# Reshaping a Nanobody Interface, One Candidate at a Time

The surface in question combines a helical face with neighboring strands and loops. Exposed aromatic rings form a greasy center, and acidic and basic side chains surround it. It belongs to a DUF930 domain-containing protein from *Paludibacterium paludis*, and the binder covering it was a nanobody, a single antibody domain with three variable loops (CDR1 to CDR3).

Target sequence: MQTVLWKSVMTTVLIGITALAHADEPVKLSEAQQKRVDAAIARLKSAEDRATASAWSTAKKAAEILCGPASLRAAKKQDPSVDKVFLGDNSTESLKLVSAGRLEGRGSMRTRKGWRDMTFVCTLNPMSGKTVRVAITPTR

Starting binder sequence: DVQLQASGGGSVQAGGSLRLSCVASQNIAGIDGFGWYRQVPGSQRERVALIFLRDGYDAGSVEGRFTISRDNAKNSIYLQMNNLKPEDSAVYYCRAPNSDRYWGQGTQVTVSS

Predicted structure:
């Protein structure tokens, strides 16, 4: 009587290789987002302004062009005197495009009393190229 | 890193004007987010103006009296200060984005009553 029917082959597949490669790739905007960014830069009236904006990082382009209007609205909800929002700079220390759907960073708001520092999270829709919301946290 | 040199400070009576200059060591055409700051001894630096593209934004505390501008051909950022008040007396600094160690030497503005 043969009892050779119980060979359990446990195949454990290590998927560790794929996780490392994706962490190092630069984050890109979607086609819809990139079209909005390019069109906005092209509509700037001054050749000097177009050159300056064209040299921005991808994160800075997303911040100012995609997130800017919603950031101002969000800031005004907290302090109606806010009339300008400045979203980071070209550095990875001030802006991080986490994905085509999420931008995080530091910024400043111009209030009646002066400039106030803040952090923000901008939620984006990569399919439409529109901003979903911006959450602003003033720095104490 | 962009190195900046501020100048144009001096002594002026209240109601006077000064124009500060900040000359960069390299081409600024692709760089945005330059600013002017001021500091009174014993206080933190106060942001008084930022420039975004060609649009300047002053602080509410300067009551519309200050105008920031840029001239990329001259690698320069300017601060036009009008109707100066004694409380505007400070050391003024220009700042490039993400360049904390490159504040420049500052330029003293002294406004007498």
């Amino acid at each position: 009587m043969q009892t050779v029917l119980w060979k359990s082959v446990m195949t454990t597949v290590l998927i560790g290789i794929t996780a490392l490669a994706h962490a190092d790739e630069p984050v890109k905007l979607s086609e819809a987002q990139q079209k909005r960014v390019d069109a906005a830069i092209a509509r700037l009236k001054s050749a000097e302004d177009r050159a300056t904006a064209s040299a921005w990082s991808t994160a800075k382009k997303a911040a100012e062009i995609l997130c800017g209007p919603a950031s101002l609205r969000a800031a005004k909800k907290q302090d109606p005197s806010v009339d300008k929002v400045f979203l980071g700079d070209n550095s990875t220390e001030s802006l991080k495009l986490v994905s085509a759907g999420r931008l995080e960073g530091r910024g400043s708001m111009r209030t009646r009393k002066g400039w106030r520092d803040m952090t923000f999270v901008c939620t984006l829709n990569p399919m439409s190229g529109k901003t979903v919301r911006v959450a602003i946290t003033p720095t104490r | 890193d962009v190195q900046l040199q501020a100048s144009g400070g001096g002594s002026v009576q209240a109601g006077g004007s000064l124009r500060l200059s900040c000359v960069a060591s390299q081409n600024i055409a692709g760089i945005d987010g330059f600013g002017w700051y001021r500091q009174v001894p014993g206080s933190q630096r106060e942001r008084v103006a930022l420039i975004f593209l060609r649009d300047g934004y002053d602080a509410g505390s300067v009551e519309g009296r200050f105008t920031i501008s840029r001239d990329n051909a001259k690698n320069s950022i300017y601060l036009q200060m009008n109707n100066l008040k004694p409380e505007d007396s400070a050391v003024y600094y220009c700042r490039a984005p993400n360049s904390d160690r490159y504040w420049g030497q500052g330029t003293q503005v002294t406004v007498s009553s």

Residues are numbered sequentially along each chain, not by an antibody scheme. Both chains have a residue 52, so target residues are always labeled as such.

All structures and binding effects described here were computed by a model that predicts structures and scores their interfaces; none was measured, and whether any design truly binds is unknown.

In the starting model, CDR2 lay at the center. Leu50 packed against target Phe86 and Trp115, Phe52 against target Trp56, Glu64 and Phe86, and Leu53 against target Leu44, Asp49, Thr52 and Trp56. Around them, Arg47 paired with target Asp117, Arg54 with target Asp49, and Asp58 with target Arg110. CDR3 reached target Asp89 and Ser91. This design was the first reference, the version against which each candidate was compared.

## 1. Aspartate 32 to asparagine, proline 97 to serine

The first candidate joined a CDR1 replacement to one in CDR3. In the reference, Asp32 packed against target Thr52 and Pro97 against target Asp89.

Once both replacements were made, the predicted interaction with the target was undermined, and the reference stayed as it was. The model settled on no reliable placement for the altered binder, so there were no new contacts to interpret. The old contacts do not explain the result, nor can the two replacements be told apart.

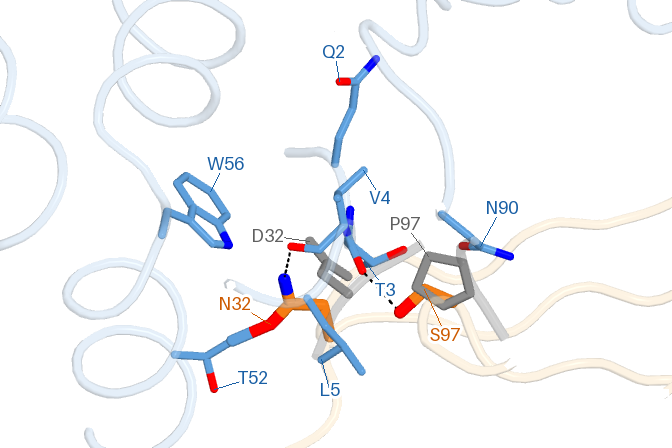
Aspartate 32 to asparagine and proline 97 to serine, old side chains gray, new ones orange, and target residues blue, including Thr52, Trp56 and Asn90. These views use one predicted model apiece and draw its polar contacts as dashes; only those that persist from model to model count as bonds in the text.

## 2. Arginine 54 to tyrosine, aspartate 58 to leucine

Both replacements fell in CDR2. Arg54 held target Asp49 through a salt bridge and a backbone hydrogen bond, while Asp58 did the same with target Arg110.

The pair, compared with the reference, produced looser predicted binding, so the reference was kept. Again the model gave no trustworthy arrangement. A likely reason is lost charge pairing: neither tyrosine nor leucine can form the salt bridges that the original side chains made.

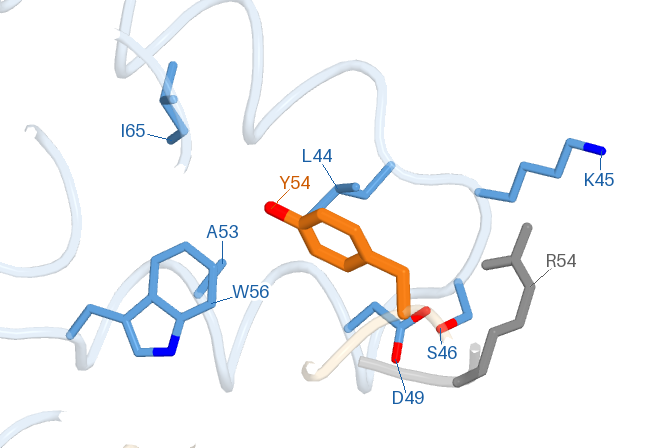
Arginine 54 to tyrosine, with target residues including Leu44, Asp49 and Trp56.

## 3. Alanine 29 to proline, glycine 33 to glutamine

Both positions lie in CDR1. Ala29 had no lasting contact with the target, and Gly33 only grazed target Phe86.

What the pair did, basically, was boost predicted binding, and this candidate became the new reference. The Gln33 side chain now hydrogen-bonded to the backbone of target Gly88, whereas Pro29 still touched nothing. Nearby, Asp32 gained a hydrogen bond to target Trp56 and a salt bridge with target Lys60, although Arg47 lost its salt bridge with target Asp117. Glutamine plausibly helped by supplying a polar side chain where glycine had none, but the pair was not tested separately.

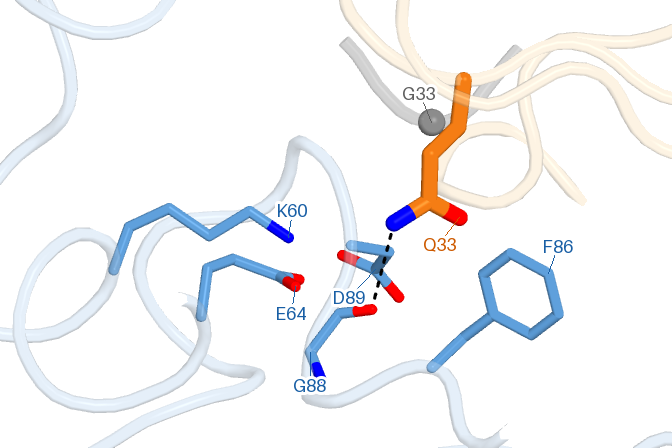
Glycine 33 to glutamine, with target Lys60, Glu64, Phe86, Gly88 and Asp89.

## 4. Leucine 50 to phenylalanine, phenylalanine 52 to isoleucine

This candidate rearranged the greasy center. Leu50 packed against target Phe86 and Trp115; Phe52 covered target Trp56, Glu64 and Phe86.

With both replacements adopted, the target was predicted to be held far more weakly, and the reference did not change. Phe50 and Ile52 each kept only target Phe86. The likely cause is poorer hydrophobic coverage, since contact with both target tryptophans was lost from these positions.

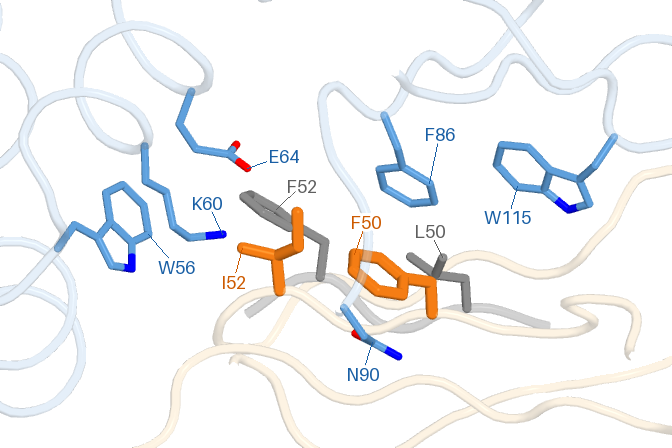
Leucine 50 to phenylalanine and phenylalanine 52 to isoleucine, with target residues including Trp56, Phe86 and Trp115.

## 5. Proline 29 to alanine, aspartate 32 to serine

One replacement restored the original Ala29, and the other changed its CDR1 neighbor. Pro29 had no lasting contact. Asp32 packed on and hydrogen-bonded to target Trp56, and formed a salt bridge with target Lys60.

It seemed from the model that the pair was favorable to binding, and it became the new reference. Ser32 kept the hydrogen bond to target Trp56 and added one from its backbone to target Asn90; the backbone of Gln33 gained a bond there too. These additions may have outweighed the lost salt bridge, but the contacts cannot divide the credit between the two replacements.

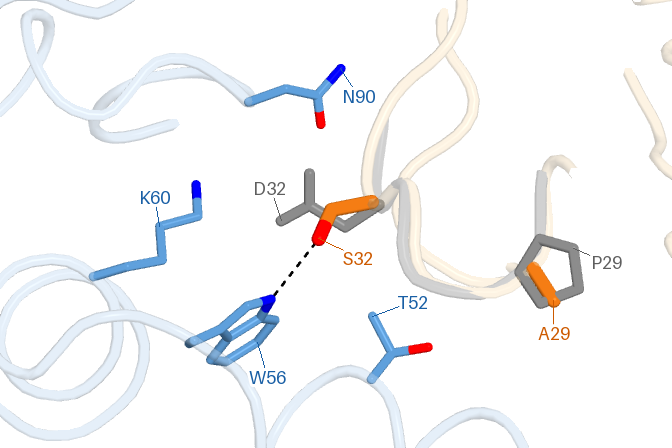
Proline 29 to alanine and aspartate 32 to serine, with target Thr52, Trp56, Lys60 and Asn90.

## 6. Isoleucine 31 to glutamine, phenylalanine 52 to tryptophan

Ile31, in CDR1, only brushed target Asn90. Phe52 packed against target Trp56, Glu64 and Phe86.

The two together were likely a far poorer binder than the reference, by the model's estimate, and were not carried forward. The binder shifted on the surface. Trp52 touched target Lys60, Glu64 and Phe86 but no longer Trp56, and Gln31 made only marginal contacts. Arg47 regained target Asp117 but lost its hydrogen bond to target Ser108. The larger tryptophan may have fitted poorly in the space phenylalanine had occupied.

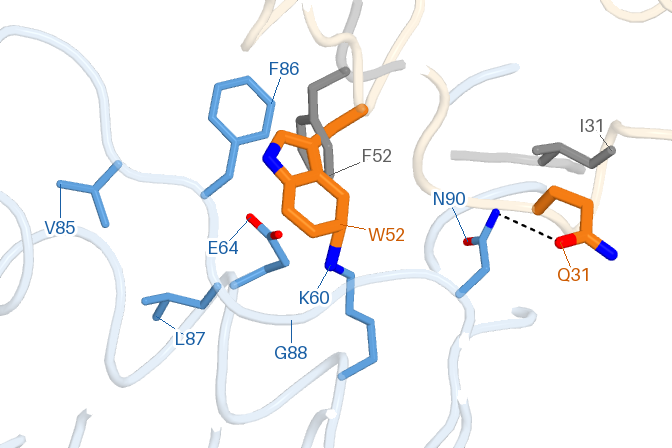
Isoleucine 31 to glutamine and phenylalanine 52 to tryptophan, with target residues including Lys60, Glu64, Phe86 and Asn90.

## 7. Phenylalanine 52 to lysine, leucine 53 to asparagine

Two neighboring hydrophobic residues became polar. Phe52 had its usual three contacts, and Leu53 packed against target Asp49, Thr52 and Trp56.

Once these replacements were made, the predicted interaction with the target was severely undermined, and the reference stood. Lys52 formed a salt bridge with target Glu64 and still lay against target Phe86, but Asn53 merely grazed target Trp56. The new charge pair apparently did not repay the loss of hydrophobic packing.

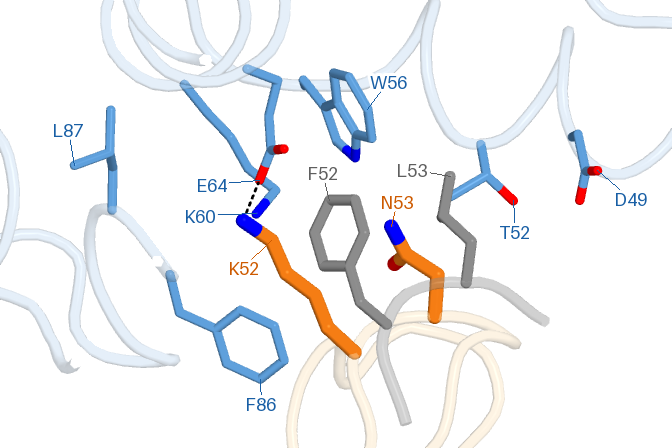
Phenylalanine 52 to lysine and leucine 53 to asparagine, with target residues including Asp49, Trp56, Glu64 and Phe86.

## 8. Leucine 53 to asparagine, asparagine 98 to aspartate

The same change at position 53 now came with one in CDR3, where Asn98 packed against target Asn90. Leu53 again covered target Asp49, Thr52 and Trp56.

The pair, compared with the reference, produced far looser predicted binding, and the reference was retained. No dependable pose emerged, so the new contacts are unknown. Replacing greasy leucine with polar asparagine is a plausible cause, but the share due to Asp98 cannot be judged.

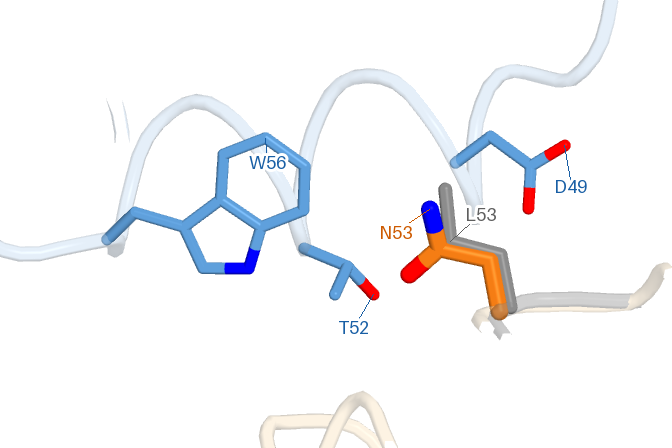
Leucine 53 to asparagine, with target Asp49, Thr52 and Trp56.

## 9. Isoleucine 31 to valine, leucine 50 to aspartate

Ile31 lightly touched target Asn90, while Leu50 packed between target Phe86 and Trp115.

What the pair did, basically, was reduce predicted binding, so the reference remained. Val31 brushed target Thr52 instead. Asp50 stayed against the same two aromatic residues, so the contacts alone do not show a loss. A charged side chain is, however, a poor chemical match for such greasy surroundings, which may explain the result.

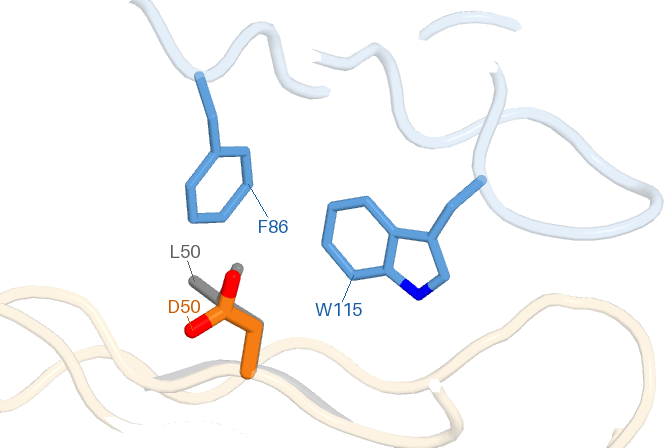
Leucine 50 to aspartate, with target Phe86 and Trp115.

## 10. Serine 32 to aspartate, tyrosine 57 to histidine

Ser32 hydrogen-bonded to target Trp56 and, through its backbone, to target Asn90. Tyr57, in CDR2, packed against target Lys84, Phe86, Arg110 and Trp115.

With both replacements adopted, the target was predicted to be held more weakly, and the reference was unchanged. The binder shifted. Asp32 kept only the bond to target Trp56, and His57 scarcely reached target Phe86. The salt bridges from Arg54 to target Asp49 and from Asp58 to target Arg110 also disappeared. Histidine's smaller side chain may have covered too little of the surface.

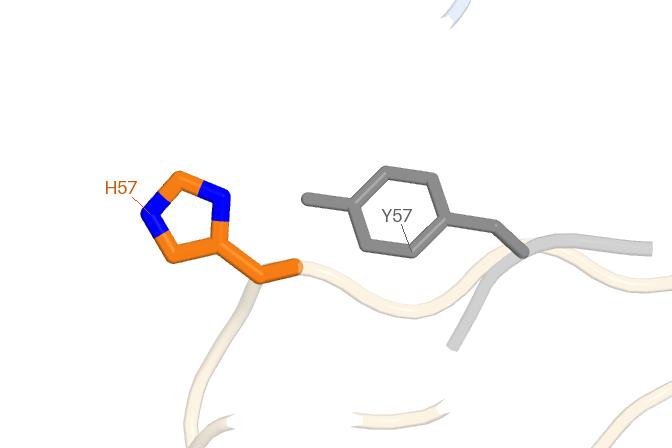
Tyrosine 57 to histidine, the old binder laid onto the new pose, with no target residue close enough to be drawn.

## 11. Phenylalanine 52 to methionine, proline 97 to serine

Phe52 packed against target Trp56, Glu64 and Phe86. Pro97, in CDR3, only skimmed target Asp89 and Asn90.

It seemed from the model that the pair was favorable to binding, and it became the new reference. As the binder shifted, Met52 kept target Glu64 and Phe86 but gave up Trp56, while Ser97 packed against target Asp89. Arg47 regained its salt bridge with target Asp117, and the Ser32 side chain bonded to the backbone of target Asn90. Methionine may have preserved enough greasy contact without a rigid ring, though Ser97 could equally have contributed.

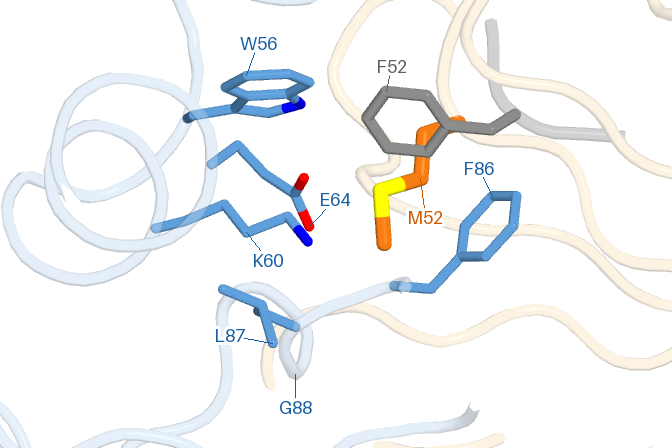
Phenylalanine 52 to methionine, with target residues including Trp56, Glu64, Phe86 and Gly88.

## 12. Isoleucine 31 to serine, methionine 52 to phenylalanine

Here phenylalanine returned to position 52, where Met52 had packed against target Glu64 and Phe86. Ile31 had only grazed target Thr52.

The two together were likely a poorer binder than the reference, as modelled, and were set aside. Phe52 recovered target Trp56, and Ser31 brushed target Asn90. The binder shifted again, Arg47 lost target Asp117, and Gln33 gained contacts with target Asp89 and Asn90. With gains and losses mixed, the contacts do not settle the cause.

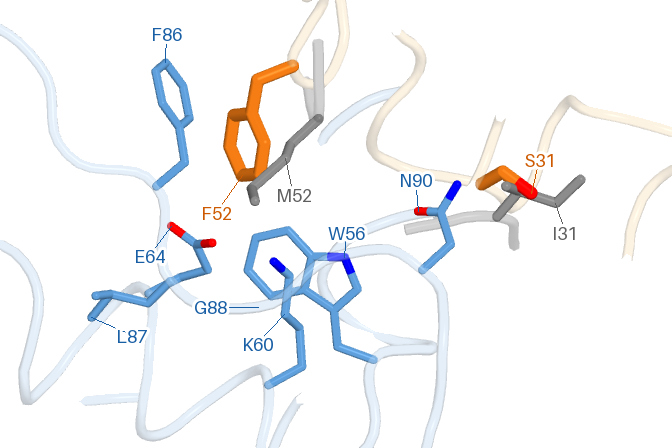
Isoleucine 31 to serine and methionine 52 to phenylalanine, with target residues including Trp56, Glu64, Phe86 and Asn90.

## 13. Aspartate 55 to tryptophan, glycine 56 to leucine

These CDR2 residues were small or modest in size. Asp55 made a backbone hydrogen bond to target Asp49 despite their like charges, and Gly56 barely met target Lys84.

Once both replacements were made, the predicted interaction with the target was severely undermined, and the reference was kept. Trp55 retained the backbone bond and packed against target Ser46, while Leu56 only grazed target Leu44 and Asp49. Removing the like charge brought no visible benefit; added bulk may have been the greater cost.

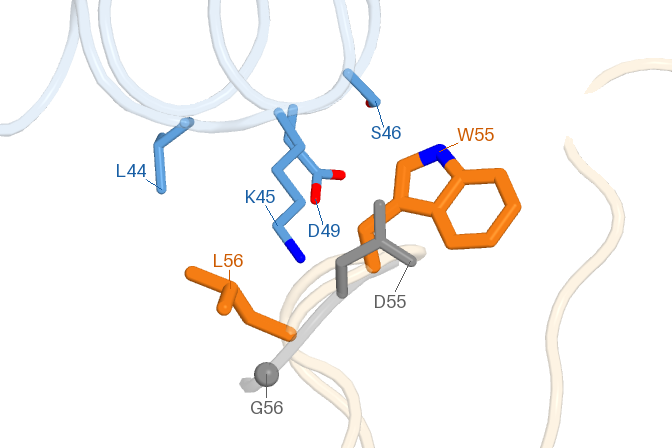
Aspartate 55 to tryptophan and glycine 56 to leucine, with target Leu44, Lys45, Ser46 and Asp49.

## 14. Isoleucine 31 to serine, serine 32 to asparagine

Ile31 barely met target Thr52. Ser32 packed against target Asp89 and Asn90, and its side chain hydrogen-bonded to the latter's backbone.

The pair, compared with the reference, produced far looser predicted binding, so the reference held. Asn32 was hardly idle: it packed against target Lys60 and Asn90 and hydrogen-bonded to target Asp89 and Asn90. Elsewhere, Val48 lost its backbone bond to target Trp115, and Ser97 lost target Asp89. These changes do not clearly explain so large a drop.

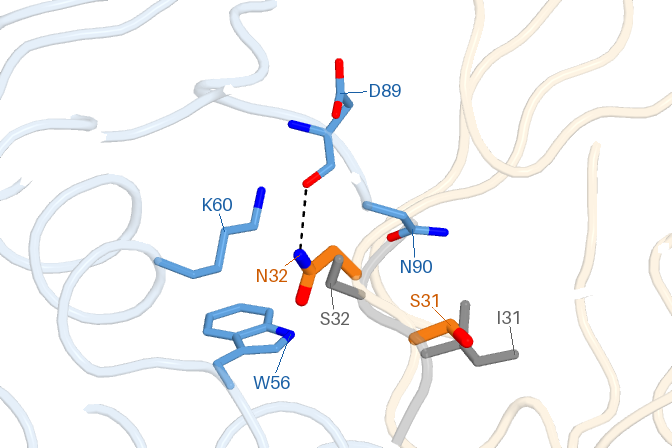
Isoleucine 31 to serine and serine 32 to asparagine, with target Trp56, Lys60, Asp89 and Asn90.

## 15. Serine 99 to aspartate, arginine 101 to leucine

Both positions are in CDR3. Ser99 skimmed target Asn90 and Ser91. Arg101 formed salt bridges with target Asp89 and Glu93 and a hydrogen bond to target Ser91, although target Arg106 lay nearby with the same charge.

What the pair did, basically, was reduce predicted binding, and the reference was unchanged. Neither new side chain kept a lasting contact. Leucine cannot replace arginine's charge pairing, a likely reason for the loss, even though CDR1 gained backbone bonds to target Asn90.

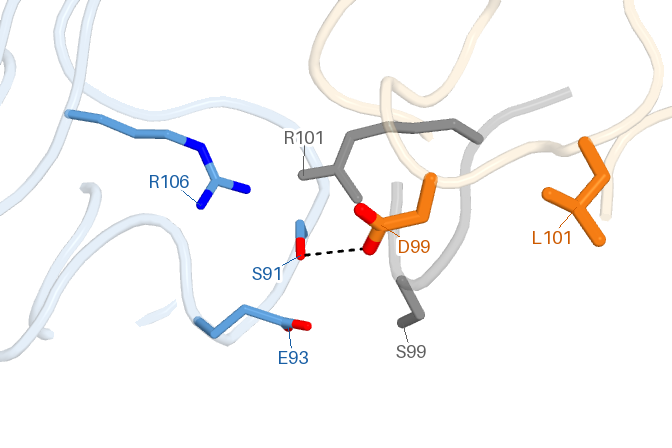
Serine 99 to aspartate and arginine 101 to leucine, the old binder laid onto the new pose, with target Ser91, Glu93 and Arg106.

## 16. Leucine 53 to asparagine, aspartate 58 to arginine

Leu53 packed against target Leu44, Asp49, Thr52 and Trp56. Asp58 by now only touched the edges of target Lys84 and Phe86.

With both replacements adopted, the target was predicted to be held far more weakly, and the reference was not replaced. The model found no convincing pose. Losing leucine's hydrophobic side chain is again a plausible cause, while the effect of Arg58 remains unresolved.

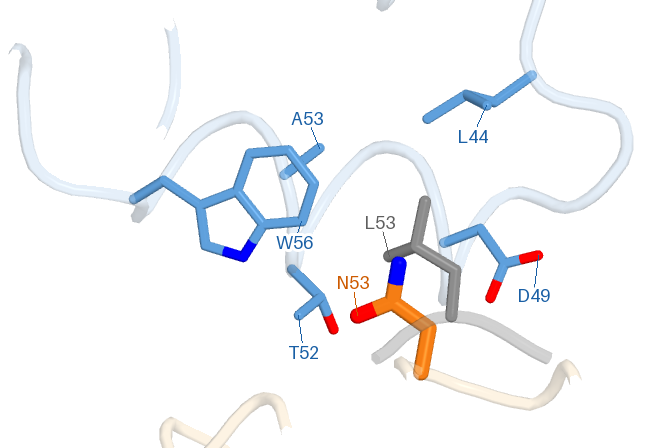
Leucine 53 to asparagine, with target Leu44, Asp49, Thr52, Ala53 and Trp56.

## What this target wants from a binder

The best design overall was candidate 11, predicted to bind far better than the start. It differed by Ser32, Gln33, Met52 and Ser97.

Final binder sequence: DVQLQASGGGSVQAGGSLRLSCVASQNIAGISQFGWYRQVPGSQRERVALIMLRDGYDAGSVEGRFTISRDNAKNSIYLQMNNLKPEDSAVYYCRASNSDRYWGQGTQVTVSS

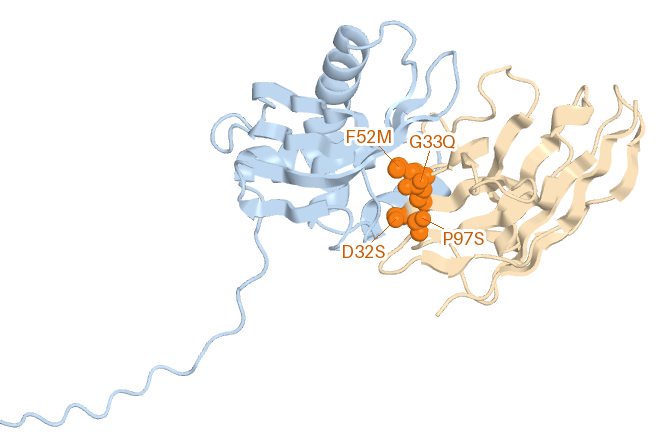
The whole final complex, target pale blue and binder pale orange, with side chains that differ from the start as orange spheres.

The predictions favor a greasy CDR2 center. Leu50 suits target Phe86 and Trp115; both phenylalanine and aspartate there came in weaker pairs. Leu53 has the most consistent support: asparagine appeared with three different partners, each time with a large predicted loss. At position 52, methionine was in the best design and phenylalanine was workable, while isoleucine, tryptophan and lysine all came in much weaker pairs.

Around that center, charge should be matched. Arg47 faces target Asp117, Arg54 faces target Glu48 and Asp49, and Arg101 faces target Asp89 and Glu93. Uncharged replacements at 54 and 101 accompanied predicted losses; position 47 was never varied.

In CDR1, Ser32 and Gln33 offer polar groups near target Asp89 and Asn90. Asparagine or aspartate in place of Ser32 came in weaker pairs, but never alone. Ser97 fared differently with different partners, so its value depends on context.

The predictions advise against polar replacements at position 53, a charge at position 50, and, more tentatively, bulk at positions 55 and 56. Because replacements were made in pairs, most of these lessons are leads to test one at a time.